Interface mutations in a nanobody designed against a bacterial plasmid stabilization protein

The target was a bacterial plasmid stabilization protein, and the site was a mostly helical surface bordered by a strand.

Target sequence: MNYAFHPEALQEYLDGVSWYAHISPRVAEAFILDAEGAIERILTHPRAWPVLEDDVRRCLLKRFPFAIYYCIEDAAITLYAVMHTSRRPGYWRSRTE

Starting nanobody: EVQLVESGGGLVQPGGSLRLSCAASGFSVGLRRMAWFRQAPGKEREFVAESDIGRPTKYGASVVGRFTMSRDDSKNTVYLQMNSLRAEDTAVYYCAAGLPGVDSDEYSYWGQGTLVTVSS

Co-folded model of the target and the binder:
Amino acid sequence: MNYAFHPEALQEYLDGVSWYAHISPRVAEAFILDAEGAIERILTHPRAWPVLEDDVRRCLLKRFPFAIYYCIEDAAITLYAVMHTSRRPGYWRSRTE
Amino acid sequence: EVQLVESGGGLVQPGGSLRLSCAASGFSVGLRRMAWFRQAPGKEREFVAESDIGRPTKYGASVVGRFTMSRDDSKNTVYLQMNSLRAEDTAVYYCAAGLPGVDSDEYSYWGQGTLVTVSS
Repeated sequence: MNYAFHPEALQEYLDGVSWYAHISPRVAEAFILDAEGAIERILTHPRAWPVLEDDVRRCLLKRFPFAIYYCIEDAAITLYAVMHTSRRPGYWRSRTE
Repeated sequence: EVQLVESGGGLVQPGGSLRLSCAASGFSVGLRRMAWFRQAPGKEREFVAESDIGRPTKYGASVVGRFTMSRDDSKNTVYLQMNSLRAEDTAVYYCAAGLPGVDSDEYSYWGQGTLVTVSS
């Protein structure tokens, strides 16, 4: 199963990498591996997480305070947000248009 | 365990073409900044190409227009297509991986290299 980032979700991922790289390259590496793990879980079991709204589902990272929001469309996955858990949910709604 | 393994090097005549592969394990190339470098005998290592997420591919001045870097995320592999090869392209070619989206010349992982020889 294939996946793609919404452009704003990709930027959120890159912003996370940059923020943790400021702390150290090792922390940034751990963040990337955590995000990779979350994406692998989504691709392996795309329907394992409940639909929250508008066909959007959420998978939490294991080590870092982030969640990946995604939809299943025509046997492909679109990642709509890489959201820090301190942010208010739903800011990404316009991305599903 | 993270590994980068280059392959596809060999002997080729001037004007010929060669395609290098770099297979990654232990991480996803699709979420990383990937690069090719080369080192000719007795010279310093030279930047060849860089592919970063959401950015145009960058090329070294000596190879722009002749080399094309690409990636296949489904095979977790990056490629370097080398056309119009010259004797000056003779070198060991290295694949490298670093943090995506950061303004850095540093790379965390390096392959062992594959030798390309351009000779008649």

All structures and outcomes were predicted by computation, and none was measured. Residues are numbered sequentially along each chain, not by an antibody scheme, and every mutation was in the binder.

At the start, binder Leu31 in CDR1 lay against target Phe5, Tyr13, Glu36 and Ile39, while binder Arg32 formed salt bridges with target Glu29 and Glu36. CDR2 touched target Leu10, and CDR3 covered a largely nonpolar part of the helices.

Trial 1. The first mutation was Ser28→Gly, in CDR1, where serine rested against target Glu36 and hydrogen-bonded to it through the binder backbone. Predicted affinity was neither raised nor lowered appreciably, and the starting sequence remained the working design. Glycine lost the packing but kept the bond, suggesting that the serine side chain added little.

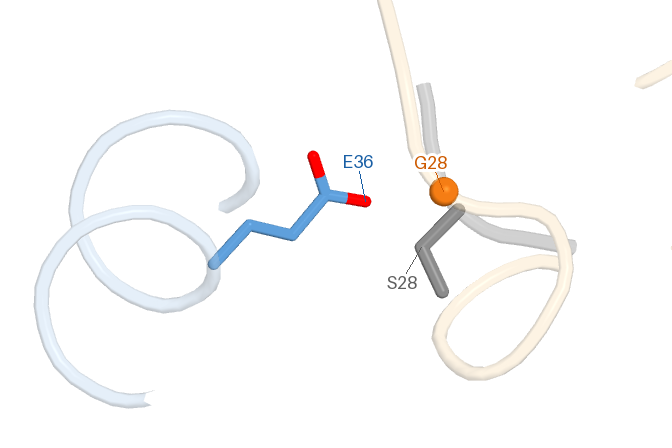
Ser28→Gly is shown beside target Glu36, with the old side chain in gray, the new one in orange and target residues in blue. These views use one predicted model apiece and draw its polar contacts as dashes; the description keeps to bonds found in a majority of the models.

Trial 2. Gly30→Arg added a side chain at a CDR1 position without a steady target contact. The variant was predicted to be a stronger binder and became the working design. Arginine lay against target Tyr3 and hydrogen-bonded to its backbone, probably anchoring the loop to the strand.

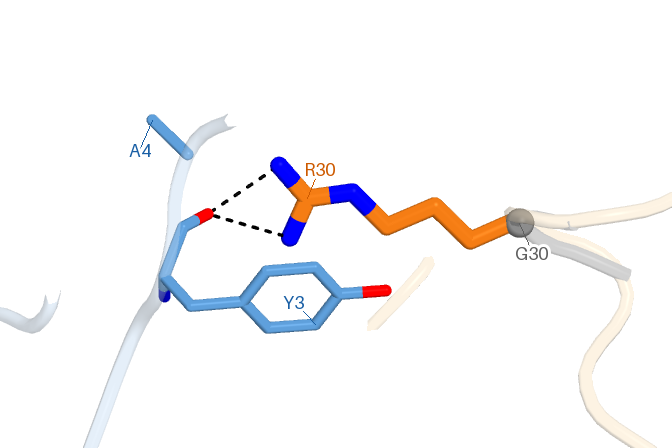
Gly30→Arg is shown with target Tyr3 and Ala4.

Trial 3. Arg30→Met replaced the arginine bonded to target Tyr3. The binder bearing it underperformed the working design in predicted binding and was discarded. Methionine still touched the tyrosine, but its side chain cannot donate a hydrogen bond, which suggested that packing alone was insufficient.

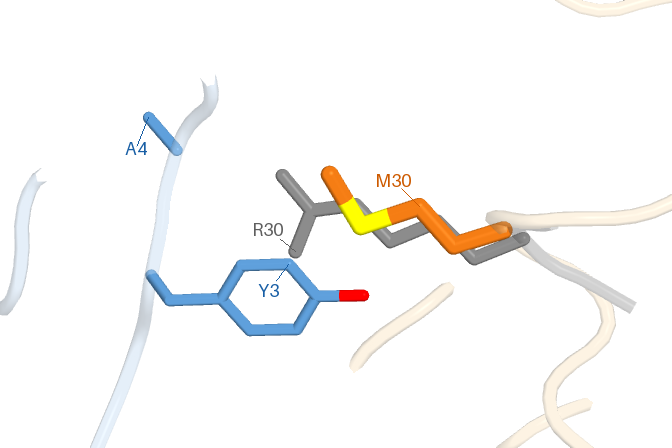
Arg30→Met is shown with target Tyr3 and Ala4.

Trial 4. Ile53→Leu/Gly101→Asp altered a CDR2 contact with target Leu10 and a CDR3 glycine that grazed target Leu14. Against the working design, the pair was predicted to leave binding essentially unchanged and was not kept. Both new residues met target Leu14, perhaps trading one contact for others of similar worth.

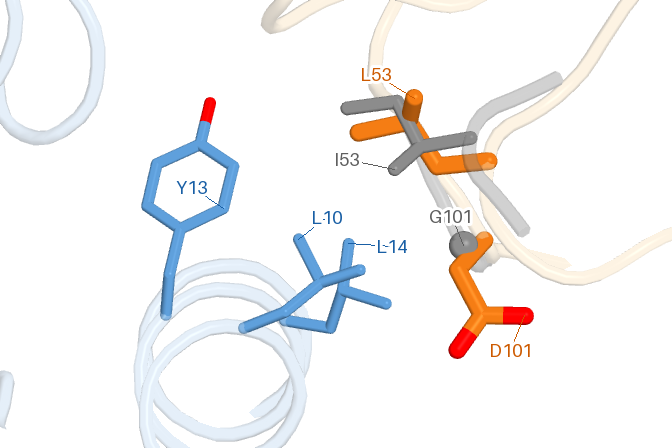
Ile53→Leu/Gly101→Asp is shown with target Leu10, Tyr13 and Leu14.

Trial 5. Arg30→Leu put a branched, nonpolar residue at the contact with target Tyr3. Once it was made, the modelled interaction was severely undermined, so arginine stayed. Leucine touched the tyrosine without bonding to its backbone, and target Tyr13 lost its hydrogen bond with binder Leu31 and its contact with binder Pro100. This wider disturbance may explain why leucine fared worse than methionine.

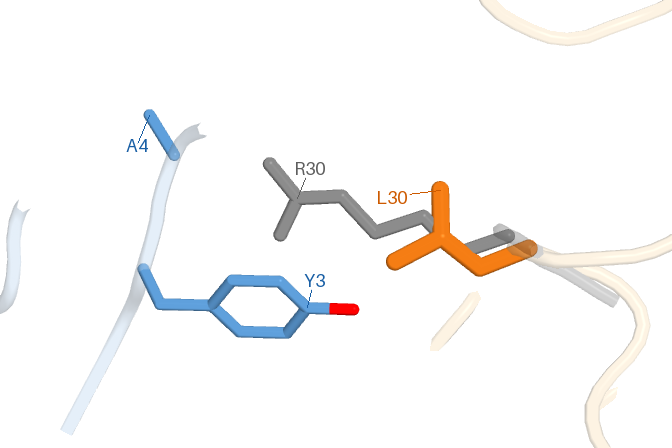
Arg30→Leu is shown with target Tyr3 and Ala4.

Trial 6. Next came Leu99→Ile/Ser108→Phe in CDR3, where leucine touched target Pro25 and Ala28 and serine scarcely reached target Glu29. Predicted affinity was raised, and both mutations entered the working design. Ile99 kept the same partners, while Phe108 lay across target Pro25, Arg26 and Glu29. Binder Glu106 also gained target Pro25, although binder Pro100 left target Tyr13. The surface covered by the ring plausibly explained the gain, but neither mutation was tested alone.

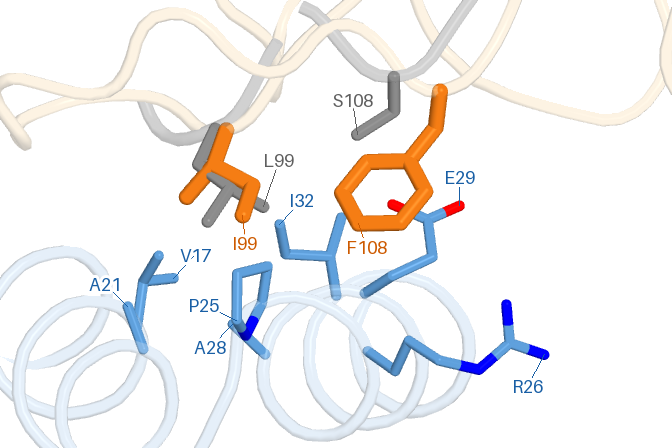
Leu99→Ile/Ser108→Phe is shown with target residues including Pro25, Arg26, Ala28 and Glu29.

Trial 7. Arg30→Ser/Phe108→Ser shortened the side chains on target Tyr3 and on target Pro25, Arg26 and Glu29. The variant was predicted to be a far weaker binder than the working design and was dropped. Ser30 hydrogen-bonded to the tyrosine without packing against it, and Ser108 only brushed target Glu29. Lost coverage at both positions probably contributed.

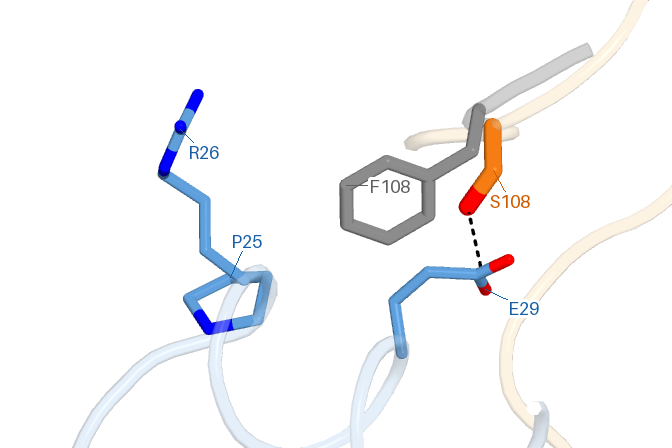
Phe108→Ser is shown with target Pro25, Arg26 and Glu29.

Trial 8. Arg32→His/Tyr109→Phe changed the arginine bridging target Glu29 and Glu36 and a CDR3 tyrosine hydrogen-bonded to target Glu29. The binder bearing both was predicted to underperform the working design and was set aside. His32 hydrogen-bonded to target Glu29 but formed neither salt bridge, and Phe109, lacking the hydroxyl, kept only its packing. Both seemed less suited to this acidic patch.

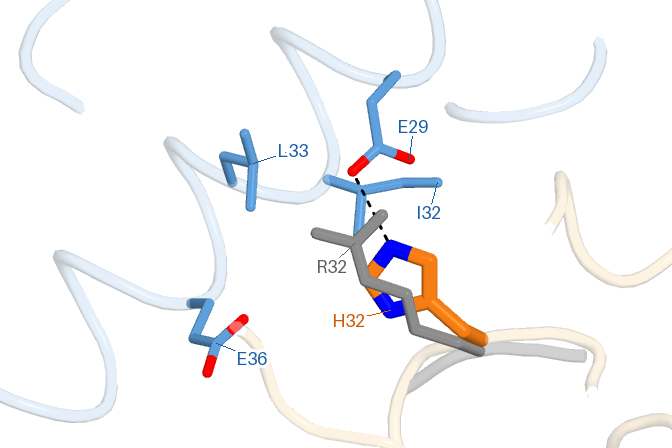
Arg32→His is shown with target Glu29, Ile32, Leu33 and Glu36.

Trial 9. Leu31→Thr/Arg32→Asn replaced the leucine on target Phe5, Tyr13 and Glu36 together with the salt-bridging arginine. Against the working design, this was predicted to give a far poorer binder, and it was rejected. The variant could not be placed reliably on the target, so lost nonpolar bulk and positive charge were only a plausible explanation.

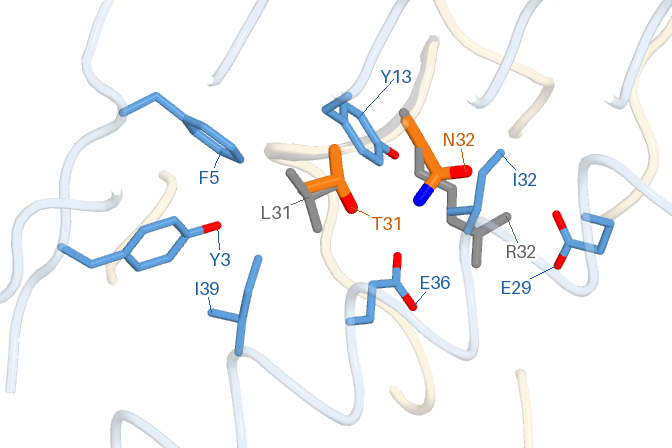
Leu31→Thr/Arg32→Asn is overlaid on the earlier design's pose, near target Phe5, Tyr13, Glu29 and Glu36.

Trial 10. Gly26→Val/Arg30→Phe changed a CDR1 glycine that skimmed target Leu33 and Glu36, and the arginine on target Tyr3. Once both were made, the predicted interaction was greatly weakened, and neither was kept. The binder shifted: Val26 had no steady contact, Phe30 lay on target Glu29 and Ile32, and binder Leu31 left target Phe5. Loss of the strand anchor or a reshaped loop may have allowed the move.

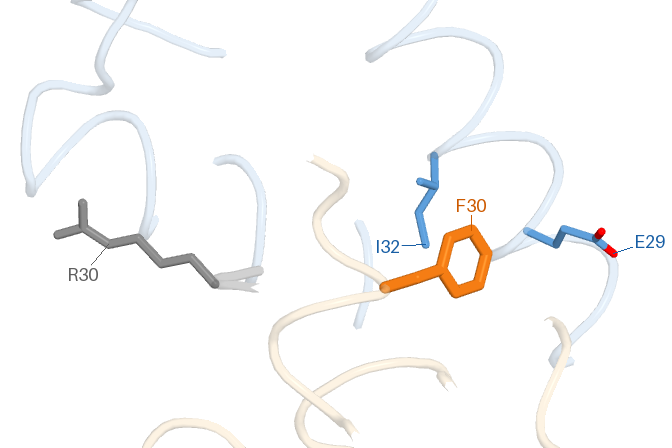
Arg30→Phe is shown with target Glu29 and Ile32, with the old binder overlaid on the new pose.

Trial 11. In Ser28→Gly/Ile53→Phe, the serine had bonded to target Glu36, and the isoleucine by now touched target Leu10 and Leu14. Relative to the working design, predicted affinity was sharply lowered, and the pair was discarded. Gly28 lost the backbone bond, and Phe53 reached only target Leu10. Because Gly28 had been tolerated in the starting design, the bulky ring, alone or combined with the glycine, was the likelier cause.

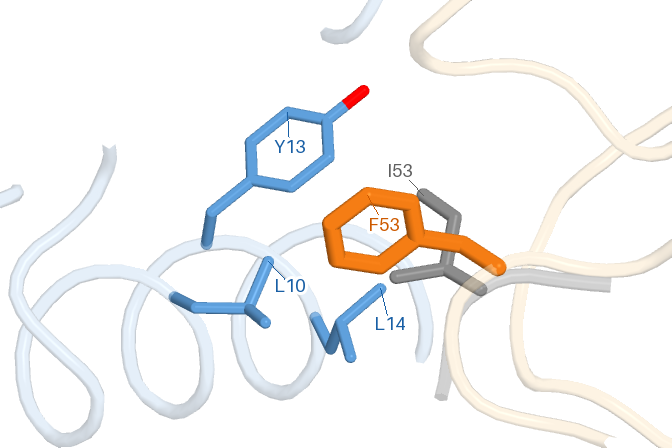
Ile53→Phe is shown with target Leu10, Tyr13 and Leu14.

Trial 12. Arg32→Leu/Tyr109→Ala replaced both polar partners of target Glu29, of which the arginine also engaged target Ile32 and Glu36. The variant was modelled as a far weaker binder than the working design and was not retained. Leu32 merely grazed target Ile32, and Ala109 made no steady contact. As in trial 8, poorer pairing with the target glutamates was the probable cost.

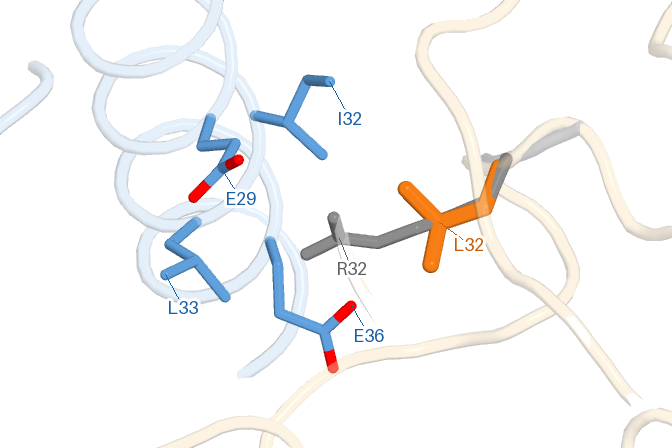
Arg32→Leu is shown with target Glu29, Ile32, Leu33 and Glu36.

Trial 13. Ser28→Val/Ile99→Tyr enlarged the residues on target Glu36 and on target Pro25 and Ala28. The binder bearing them fell far below the working design in predicted binding and was dropped. Val28 kept the serine's contacts, while Tyr99 added target Val17, Ala21 and a hydrogen bond to the target Pro25 backbone. However, binder Leu31 lost target Tyr13 and binder Ile53 lost target Leu14, so accommodating the larger residues may have unseated more valuable contacts.

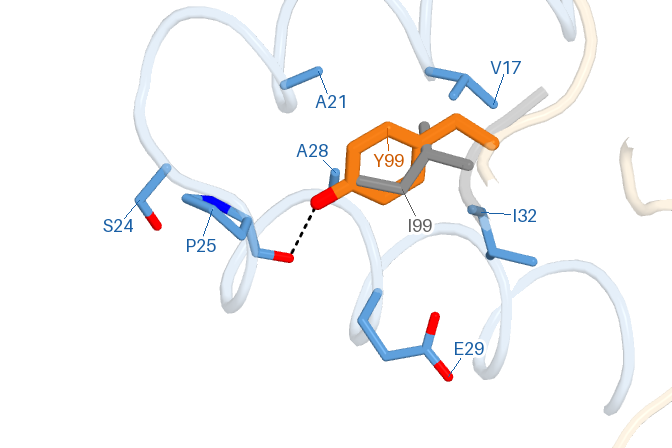
Ile99→Tyr is shown with target residues including Val17, Ala21, Pro25 and Ala28.

Trial 14. Phe27→Asn/Glu106→Thr changed a CDR1 residue that hardly reached target Glu36 and a CDR3 residue resting on target Pro25. With both made, the computed interaction was severely undermined, and the working design stood. No reliable binding geometry emerged. The modest original contacts did not explain this, although the phenylalanine may have supported the shape of CDR1.

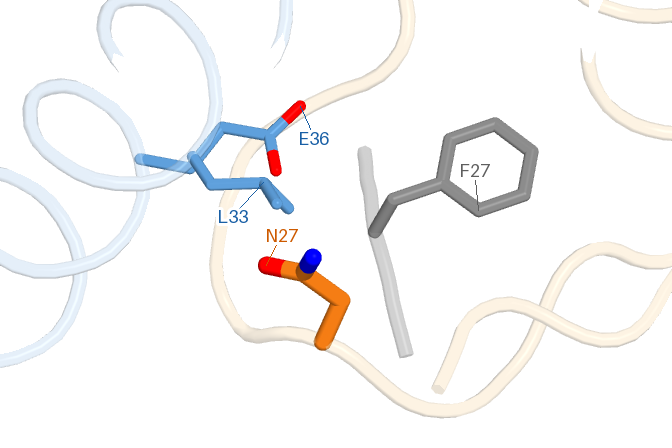
Phe27→Asn is overlaid on the earlier design's pose, near target Leu33 and Glu36.

Trial 15. Phe27→Leu/Gly54→Met involved the same marginal contact with target Glu36 and a CDR2 glycine with no steady partner. Relative to the working design, predicted affinity was raised, and both mutations were carried forward. Leu27 remained peripheral, whereas Met54 settled against target Leu10. This added nonpolar contact was a likely source of the gain, though the two mutations were not separated.

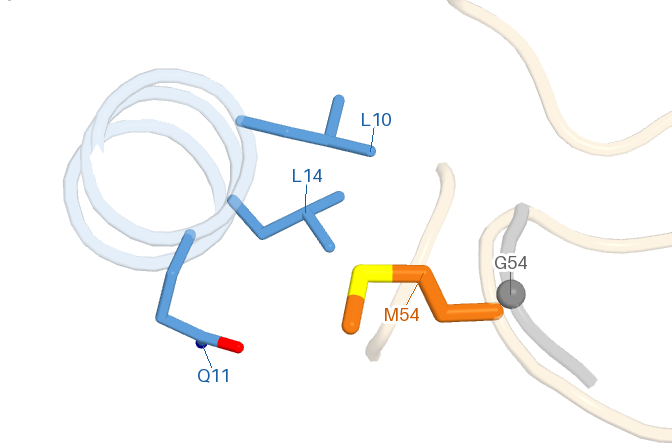
Gly54→Met is shown with target Leu10, Gln11 and Leu14.

Trial 16. Leu31→Asn/Phe108→Tyr added polarity to the contacts with target Phe5, Tyr13 and Glu36 and with target Pro25, Arg26 and Glu29. The variant was predicted to bind far more weakly than the working design and was rejected. Asn31 exchanged the leucine's contacts for a hydrogen bond to target Tyr3, and Tyr108 kept only target Pro25. The new bond apparently could not repay the lost packing.

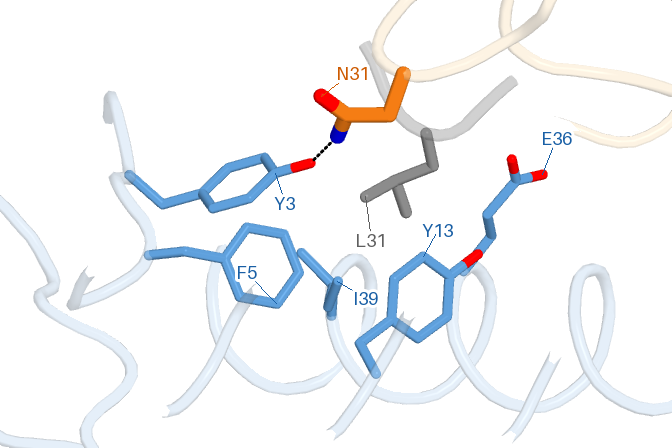
Leu31→Asn is shown with target Tyr3, Phe5, Tyr13, Glu36 and Ile39.

Trial 17. Arg30→Ile/Pro100→Tyr replaced the arginine on target Tyr3 and a CDR3 proline on target Leu14, Val17 and Ile32. The binder bearing them greatly underperformed the working design in predicted binding and was set aside. Ile30 scarcely reached target Tyr3, and Tyr100 retained only target Leu14. The missing strand bond and the loss of proline's compact fit could each have contributed.

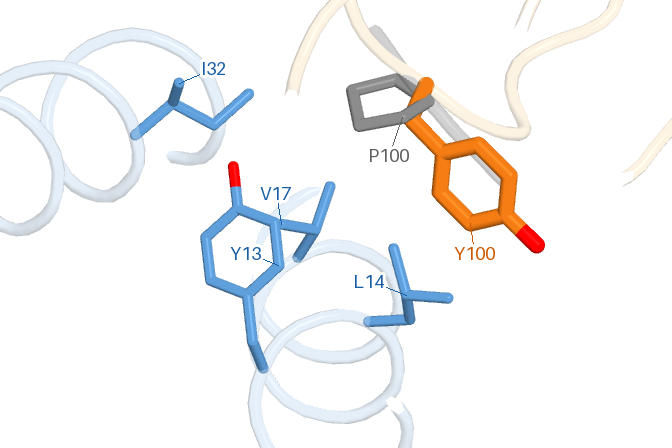
Pro100→Tyr is shown with target Tyr13, Leu14, Val17 and Ile32.

Trial 18. Ser28→Pro/Tyr109→Gln altered residues hydrogen-bonded to target Glu36 and Glu29, respectively. Against the working design, the pair was predicted to give a poorer binder and was not kept. Pro28, which lacks a backbone amide hydrogen, touched its glutamate without bonding, and Gln109 only brushed target Glu29. Binder Leu31 also lost target Tyr13 and Glu36, probably compounding the loss of those bonds.

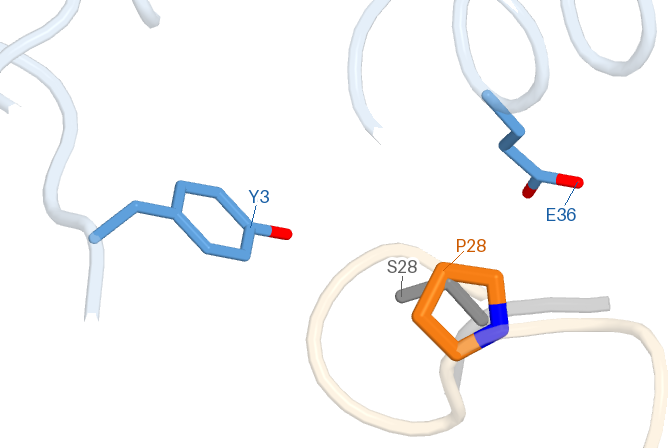
Ser28→Pro is shown with target Tyr3 and Glu36.

Trial 19. Leu27→Arg/Ser28→Arg placed positive charges where leucine had grazed target Glu36 and serine had bonded to it. Once they were introduced, the predicted interaction was severely undermined, and the working design was retained. The complex could not be modelled with confidence, leaving no contacts to explain the result. Crowding or charge repulsion in an already arginine-rich CDR1 was one possibility.

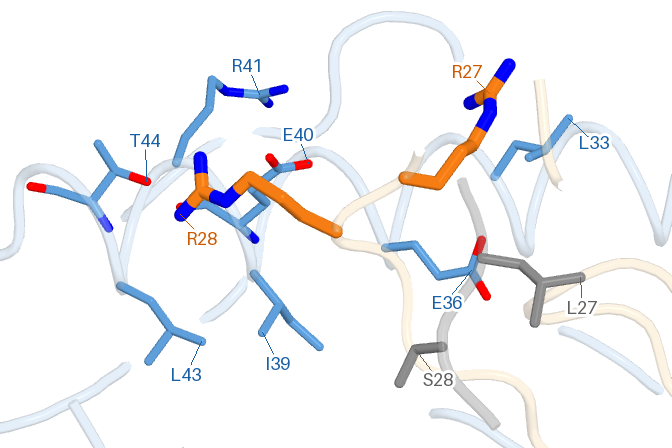
Leu27→Arg/Ser28→Arg is overlaid on the earlier design's pose, near target Leu33, Glu36, Ile39 and Glu40.

The best design came from trial 15 and carried Phe27→Leu/Gly30→Arg/Gly54→Met/Leu99→Ile/Ser108→Phe. It was predicted to bind far better than the starting nanobody, with a confidently modelled interface.

Final sequence: EVQLVESGGGLVQPGGSLRLSCAASGLSVRLRRMAWFRQAPGKEREFVAESDIMRPTKYGASVVGRFTMSRDDSKNTVYLQMNSLRAEDTAVYYCAAGIPGVDSDEYFYWGQGTLVTVSS

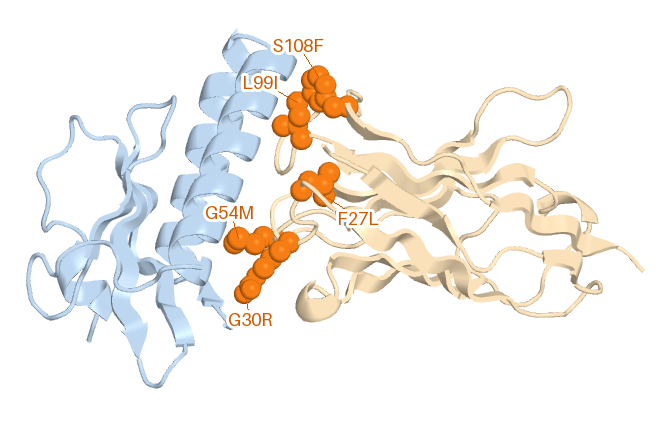
The final complex is shown with the target in pale blue, the binder in pale orange and side chains that differ from the start as orange spheres.

Overall, the predictions favored a CDR1 with Arg30 bonded to the backbone of target Tyr3, nonpolar Leu31 against target Phe5 and Tyr13, and positively charged Arg32 between target Glu29 and Glu36. Those glutamates also accepted hydrogen bonds from binder Tyr109 and the backbone of binder Ser28, respectively. Around this core, the predictions favored nonpolar coverage: binder Ile53 and Met54 on target Leu10, compact Pro100 on target Leu14, Val17 and Ile32, and aliphatic Ile99 and aromatic Phe108 of the binder around target Pro25.

They disfavored every tested replacement of binder Arg30. On the less direct evidence of paired mutations, they also argued against polar residues at binder positions 27 and 31, loss of the charge at 32 or the tyrosine at 109, proline or arginine at 28, and aromatic rings at 53, 99 or 100.